# Side-chain changes in a minibinder against an archaeal dCTP deaminase

This site on the dCTP deaminase of a Candidatus Bathyarchaeota archaeon mixes leucines and valines with charged and amide side chains, across helix, strand and loop. A binder must cover the nonpolar surface without stranding polar groups away from water or a partner.

Target sequence: MILGHVELLKRLQRDLVVNPLDRDQVRENGIDLSIGDQLTIEPKAFALAKTREWVEFPTDLVGLCNLRSTYARKGLLIPPTVVDAGFKGKLVIEIVNLSNQPYTFKQGERFLHLIVAKCQGAKPYSGKYQHQT

Starting minibinder, 75 residues: MSLLEKTLADIKEEIKKMNFNEKLMLSNGAHRTADAVDEAVNSGEASMSDPETRFTYELAVGTIDLVSEAVDAMN

Co-folded model of the target and the binder:
Amino acid sequence: MILGHVELLKRLQRDLVVNPLDRDQVRENGIDLSIGDQLTIEPKAFALAKTREWVEFPTDLVGLCNLRSTYARKGLLIPPTVVDAGFKGKLVIEIVNLSNQPYTFKQGERFLHLIVAKCQGAKPYSGKYQHQT
Amino acid sequence: MSLLEKTLADIKEEIKKMNFNEKLMLSNGAHRTADAVDEAVNSGEASMSDPETRFTYELAVGTIDLVSEAVDAMN
């Protein structure tokens, strides 16, 4: 079950942490996240983008990451990316530029759409990126 | 007015000064406090018959409710 706007606000007040977060980042069916630092990706190159926001996922929620749709039209892609239940940290996103033009993300640019879903019977995250800054 | 009521009234005024992020963090903290009290009571380490335990719990729940009202009003 994907959390819509009302359920996102309820969980954000309880145990889903996204910090910092402006109200208008909470969309109809997900949360828009921003890039922490300026990043230029050369044509046909790959880069790691770190979110400005720190997240803490409760043990019953998972995240699905997508680039906001405008970036796909510019030839930017990410691999399928999941935020595991219980993960705490900043997100690091692998972005590929398939175009013939460089693309520069400005610091704080909202680039990522995070869909949040309930996960029944999840095993909490215990991997090496826990508390990633 | 009771100490609880006076304290919640003060908290309500402070919530008005908070931005969205600050409201969320306050609510998260209040939930953690309420959950910690629940856990301690369920384990027998604390009791709701203790006035300080009860005050802490009621203050946390009241704060949760006040933040919820304030967040709803921002829409």

All structures and binding outcomes here are a model's predictions, and none is measured. Each mutant is made from, and compared with, the incumbent, the best design so far. Every change is in the binder.

## 1. M25Q, V71L and M74F

Applied to the starting design, M25Q, V71L and M74F are predicted to be highly detrimental to binding. Binder M25, in helix 2, rests on target N19, while V71 and M74, in helix 3, meet target Q13 and R23 respectively. The mutant has no reliable pose. Added polarity or bulk may be responsible, but the three effects cannot be separated.

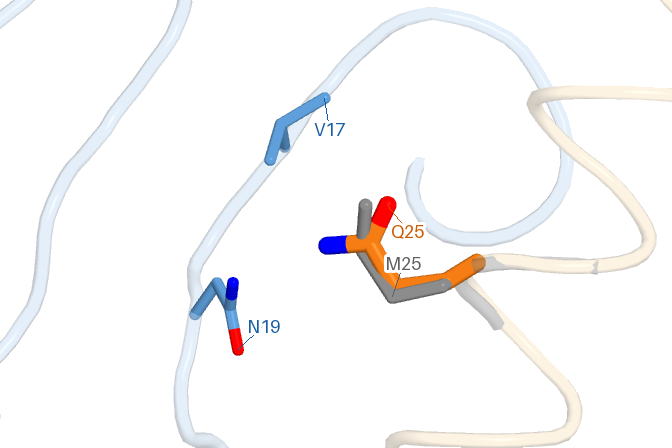
M25Q overlaid on the incumbent's pose near target V17 and N19, with the old side chain gray, the new one orange and target residues blue. In every panel, a dashed line is a polar contact in that particular model; only those that persist from model to model count as bonds in the text.

## 2. L24I, R32M and M74W

When L24I, R32M and M74W are introduced, predicted binding is greatly weakened. In helix 2 of the incumbent, L24 lies against target L12 and Q13, and R32 forms a salt bridge with target E56. Methionine cannot keep that bridge, isoleucine branches nearer the backbone, and tryptophan adds bulk beside target R23. Any of these could explain why the mutant cannot be placed with confidence.

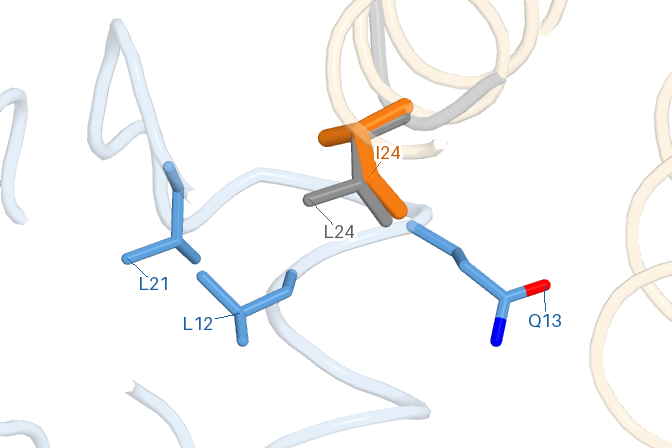
L24I overlaid on the incumbent's pose, with target L12, Q13 and L21.

## 3. L24A

The predicted outcome for L24A, relative to the incumbent, is a large loss. No dependable complex emerges. Alanine suits a helix, so the likelier cause is that its methyl group cannot replace leucine's packing against target L12 and Q13.

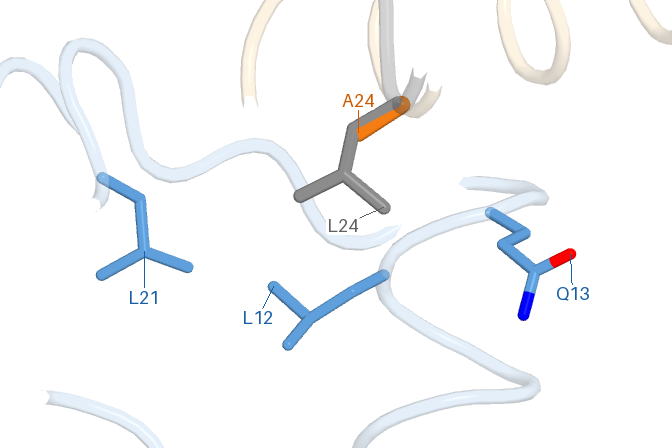
L24A overlaid on the incumbent's pose, with target L12, Q13 and L21.

## 4. H31Q

The computed effect of H31Q is strongly unfavorable for binding. Binder H31, in helix 2, leans on target R14, whereas the mutant's placement is uncertain. Glutamine can still form hydrogen bonds, which suggests that the flat ring is what matters beside this arginine.

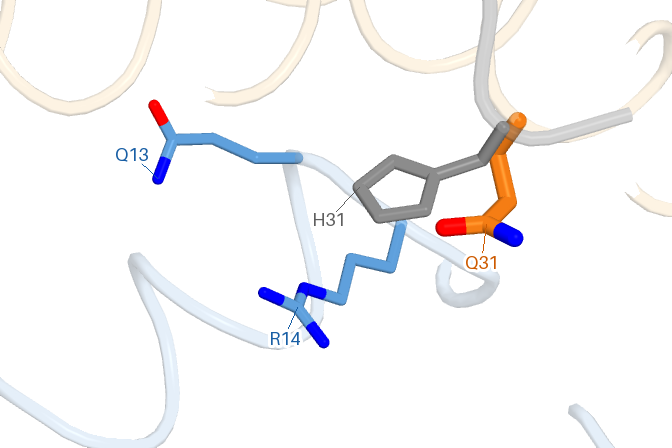
H31Q with target Q13 and R14.

## 5. R32K

For R32K, the prediction is a large loss of affinity. Lysine keeps the charge that pairs binder R32 with target E56, yet no clear binding mode remains. The bridge may need arginine's longer reach and its ability to donate two hydrogen bonds to one carboxylate.

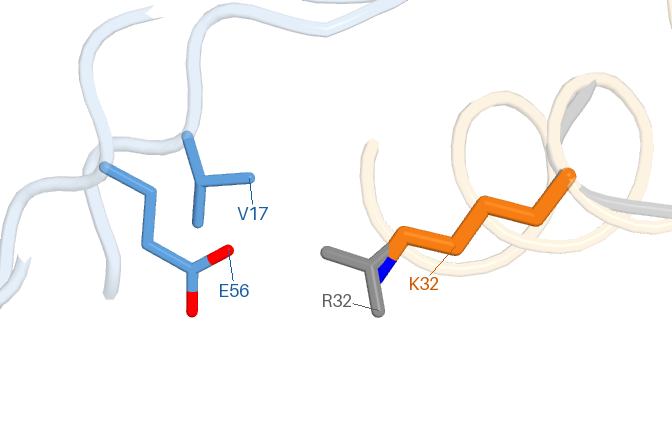
R32K overlaid on the incumbent's pose, with target V17 and E56.

## 6. L24V

L24V is expected to give a poorer binder than the incumbent. The drop is less severe than with alanine, although the pose is again unreliable. Valine may preserve some of the nonpolar bulk that covers target L12 and Q13 while falling short of leucine's reach.

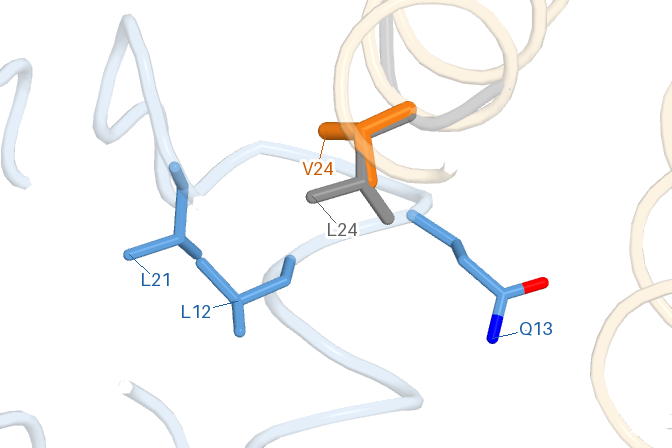
L24V overlaid on the incumbent's pose, with target L12, Q13 and L21.

## 7. V71H

In this binder, V71H is predicted to be very damaging to binding. Binder V71 sits against target Q13, and the mutant has no trustworthy placement. A larger, polar ring probably fits badly where a compact hydrocarbon serves.

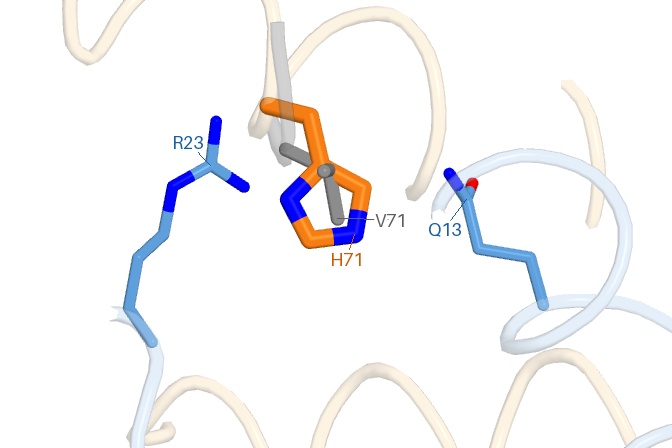
V71H overlaid on the incumbent's pose, with target Q13 and R23.

## 8. H31Y

When H31Y enters the incumbent, predicted binding improves. Histidine touches only target R14, while tyrosine reaches D15 as well, plausibly because it offers a longer aromatic surface. Elsewhere, binder N28 gains a hydrogen bond to the backbone of target L12, and binder S68 gains a backbone hydrogen bond to target Q13. H31Y is carried forward.

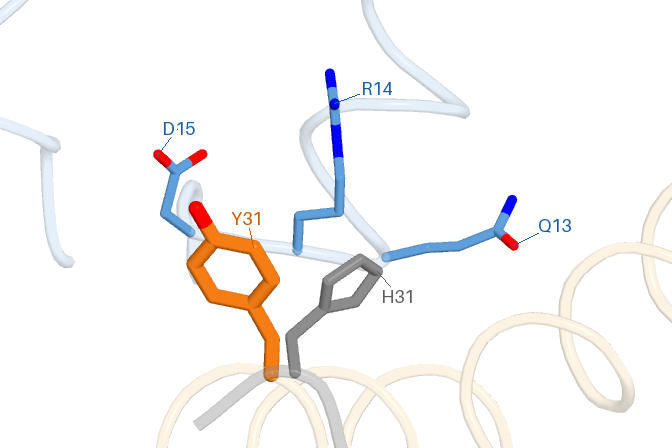
H31Y with target Q13, R14 and D15.

## 9. F20S

Against the new incumbent, the modelled outcome for F20S is a large loss. Binder F20, in helix 2, nestles among target L9, L21, D22, R23 and V26. Small, polar serine would leave this partly hydrophobic patch uncovered, which probably explains the lack of a credible pose.

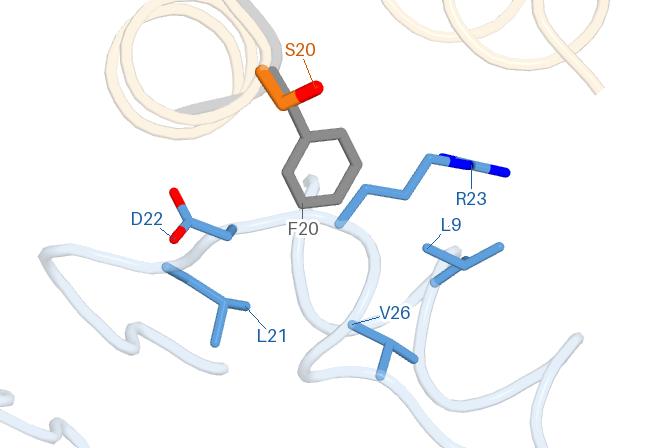
F20S overlaid on the incumbent's pose, with target L9, L21, D22, R23 and V26.

## 10. Y31R

The predicted effect of Y31R on binding is highly unfavorable. Binder Y31 lies on target R14 and D15, and the mutant's contacts cannot be assigned. Arginine could in principle pair with D15, but it also brings like charge toward R14 and, as glutamine does, removes the ring.

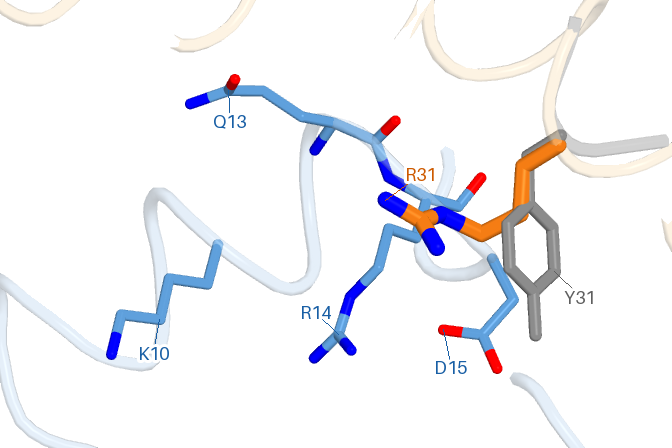
Y31R overlaid on the incumbent's pose, with target K10, Q13, R14 and D15.

## 11. S68Q

For S68Q, the model predicts a steep fall in affinity. Binder S68, in helix 3, has a backbone hydrogen bond to target Q13, and the mutant has no well-defined pose. That bond does not itself explain a side-chain preference, though the longer glutamine may crowd the approach to Q13.

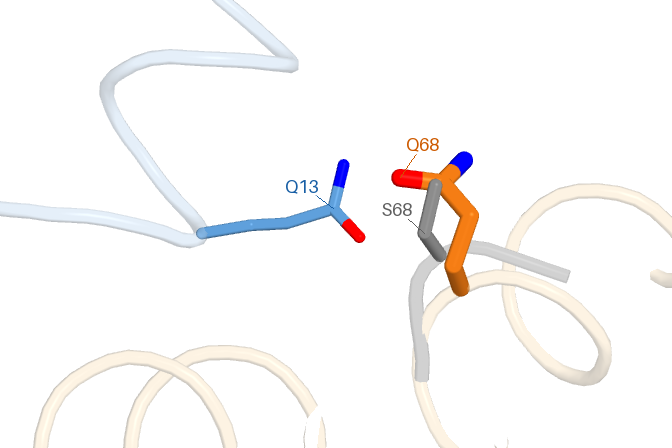
S68Q with target Q13.

## 12. S27A

S27A is expected to bind far more poorly than the incumbent. Binder S27, in helix 2, touches target Q13 and hydrogen bonds to its backbone. Alanine lacks only the hydroxyl, yet the pose becomes uncertain, which points to that bond as an important anchor.

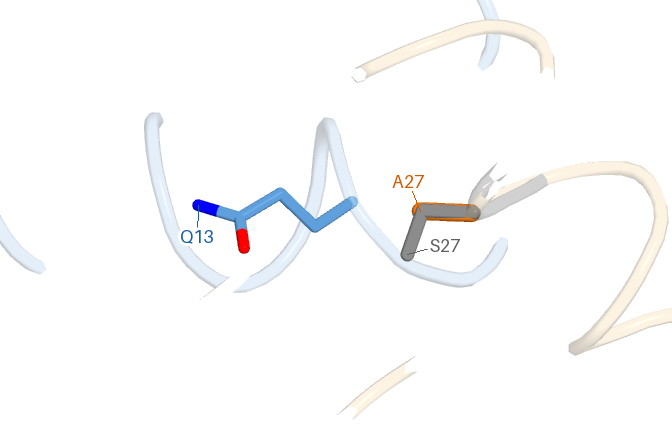
S27A overlaid on the incumbent's pose, with target Q13.

## 13. K23M

Applied to the incumbent, K23M is predicted to benefit binding. Neither residue at this helix 2 position keeps a steady contact with the target, and the bond between binder S68 and target Q13 is lost. The contacts do not explain the gain. K23M is carried forward.

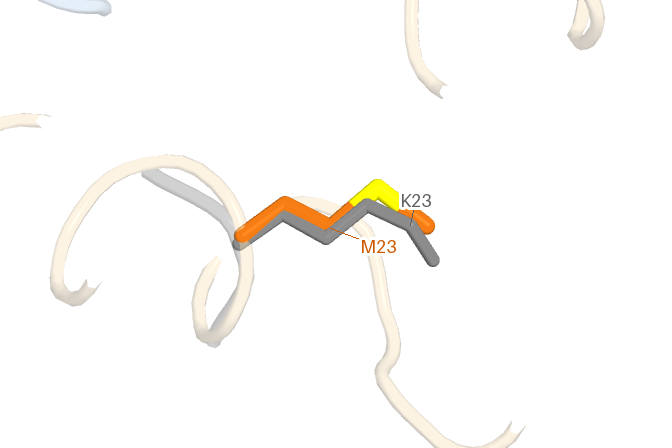
K23M, with no target residue near enough to be drawn.

## 14. F20L, N21Y and M74I

With F20L, N21Y and M74I introduced, modelled binding is much weaker. In the incumbent, N21 hydrogen bonds to target N19 and the backbone of L21, and rests on P20. Tyrosine is unlikely to reproduce that amide geometry. The other changes remove the ring at binder position 20 and reshape a contact with target R23. No reliable pose results, and no single change can be blamed.

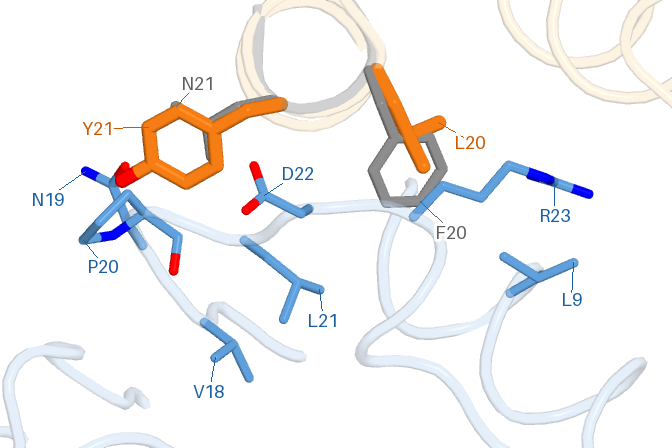
F20L and N21Y overlaid on the incumbent's pose, with target L9 and V18 through R23.

## 15. I11T, N28R and S68A

The computed outcome for I11T, N28R and S68A, compared with the incumbent, is a gain. Binder N28, in helix 2, hydrogen bonds to the backbone of target R14. R28 instead bonds to the backbones of target L12 and L16, makes a main-chain bond with Q13, and lies along R14 and V17. Arginine's long stem and multiple donors suit such exposed backbone.

Binder D35 gains a salt bridge with target R14, binder Y31 trades target D15 for Q13, and binder M25 leaves target N19. Position 11, in helix 1, has no steady target contact, and position 68 only grazes target Q13, before and after. N28R is a plausible contributor but is not isolated. All three changes are carried forward.

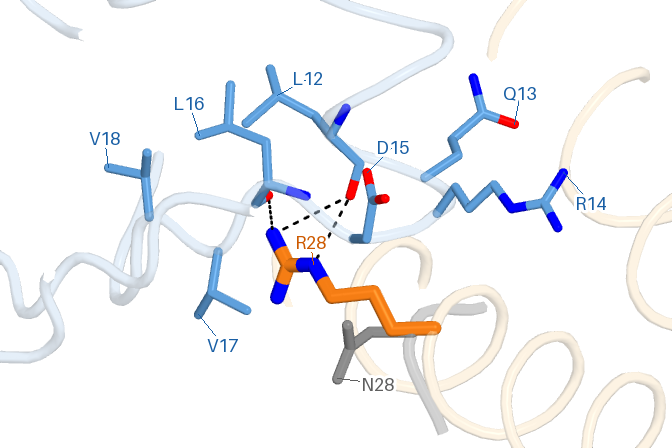
N28R with target L12 through V18.

## 16. F20Y, Y31F and V71L

The predicted effect of F20Y, Y31F and V71L is strongly unfavorable for binding. Binder Y20 keeps target L21, D22 and R23 but loses L9 and V26, perhaps because its hydroxyl is poorly accommodated beside them. Binder L71 keeps target Q13 but loses L9, which V71 reaches in this incumbent. Binder F31 retains tyrosine's contacts with target Q13 and R14. Positions 20 and 71 are thus the likelier causes, although neither is isolated.

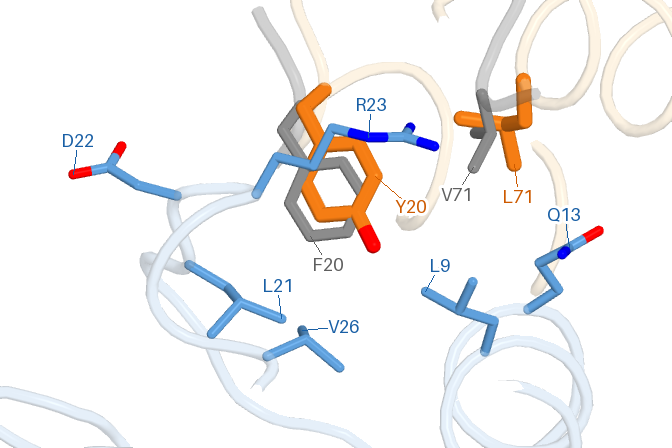
F20Y and V71L with target L9, Q13, L21, D22, R23 and V26.

## 17. L4M, T33I and N75Q

For L4M, T33I and N75Q, the prediction is a gain of affinity. Binder positions 4 (helix 1) and 33 (helix 2) make no lasting target contact in either form. The terminal N75 hydrogen bonds to target R23, whereas Q75 merely brushes target H5, L9 and R23.

Binder R32 regains the starting design's salt bridge with target E56. Binder R28 adds packing against target Q13 but loses its bond to L16, and binder V71 leaves target L9. These mixed shifts do not clearly explain the gain. All three changes are kept.

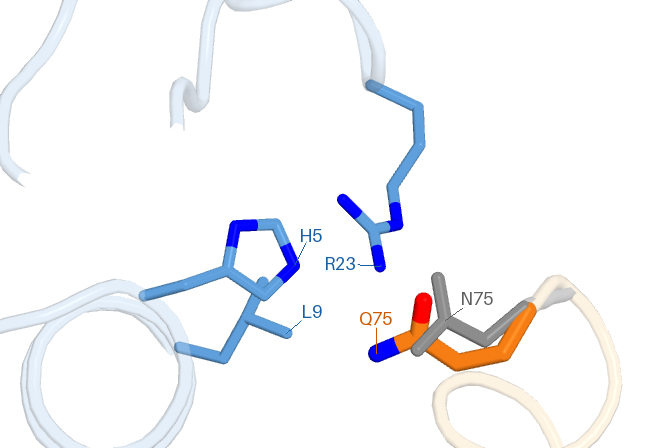
N75Q with target H5, L9 and R23.

## The resulting design

Mutant 17 is the best overall and is predicted to bind far better than the start. It carries L4M, I11T, K23M, N28R, H31Y, T33I, S68A and N75Q.

Final sequence: MSLMEKTLADTKEEIKKMNFNEMLMLSRGAYRIADAVDEAVNSGEASMSDPETRFTYELAVGTIDLVAEAVDAMQ

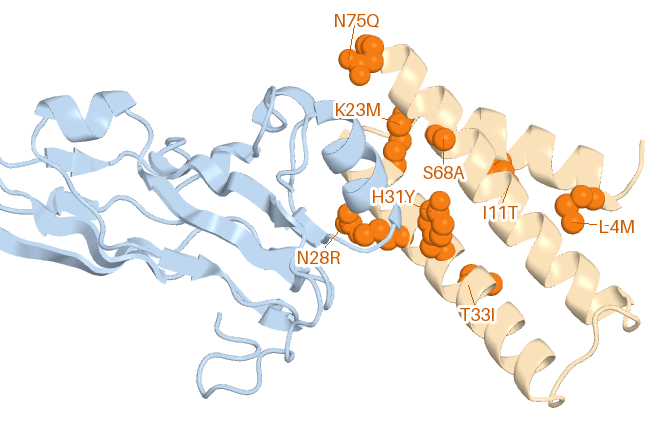
The final complex, with the target pale blue, the binder pale orange and side chains that differ from the start as orange spheres.

## What this target wants from a binder

The predictions favor an interface carried by binder helix 2. Its nonpolar anchors are phenylalanine at 20, on the patch around target L9, L21 and V26, and leucine at 24, over target L12 and Q13. At 31 they favor a ring against target R14, with tyrosine ahead of histidine. Helix 3 adds a compact valine at 71 and a small residue at 68, both near target Q13.

The favored polar contacts are serine at 27, bonded to the target backbone, and arginine at 32, paired with target E56. The best design also uses binder N21 and R28 for hydrogen bonds and D35 for a salt bridge with target R14, although none is tested alone. Positions outside the interface can matter too, as K23M shows.

The predictions disfavor shrinking the anchors at 20 and 24, removing the hydroxyl at 27 or the ring at 31, substituting lysine at 32, and placing larger polar side chains at 68 or 71.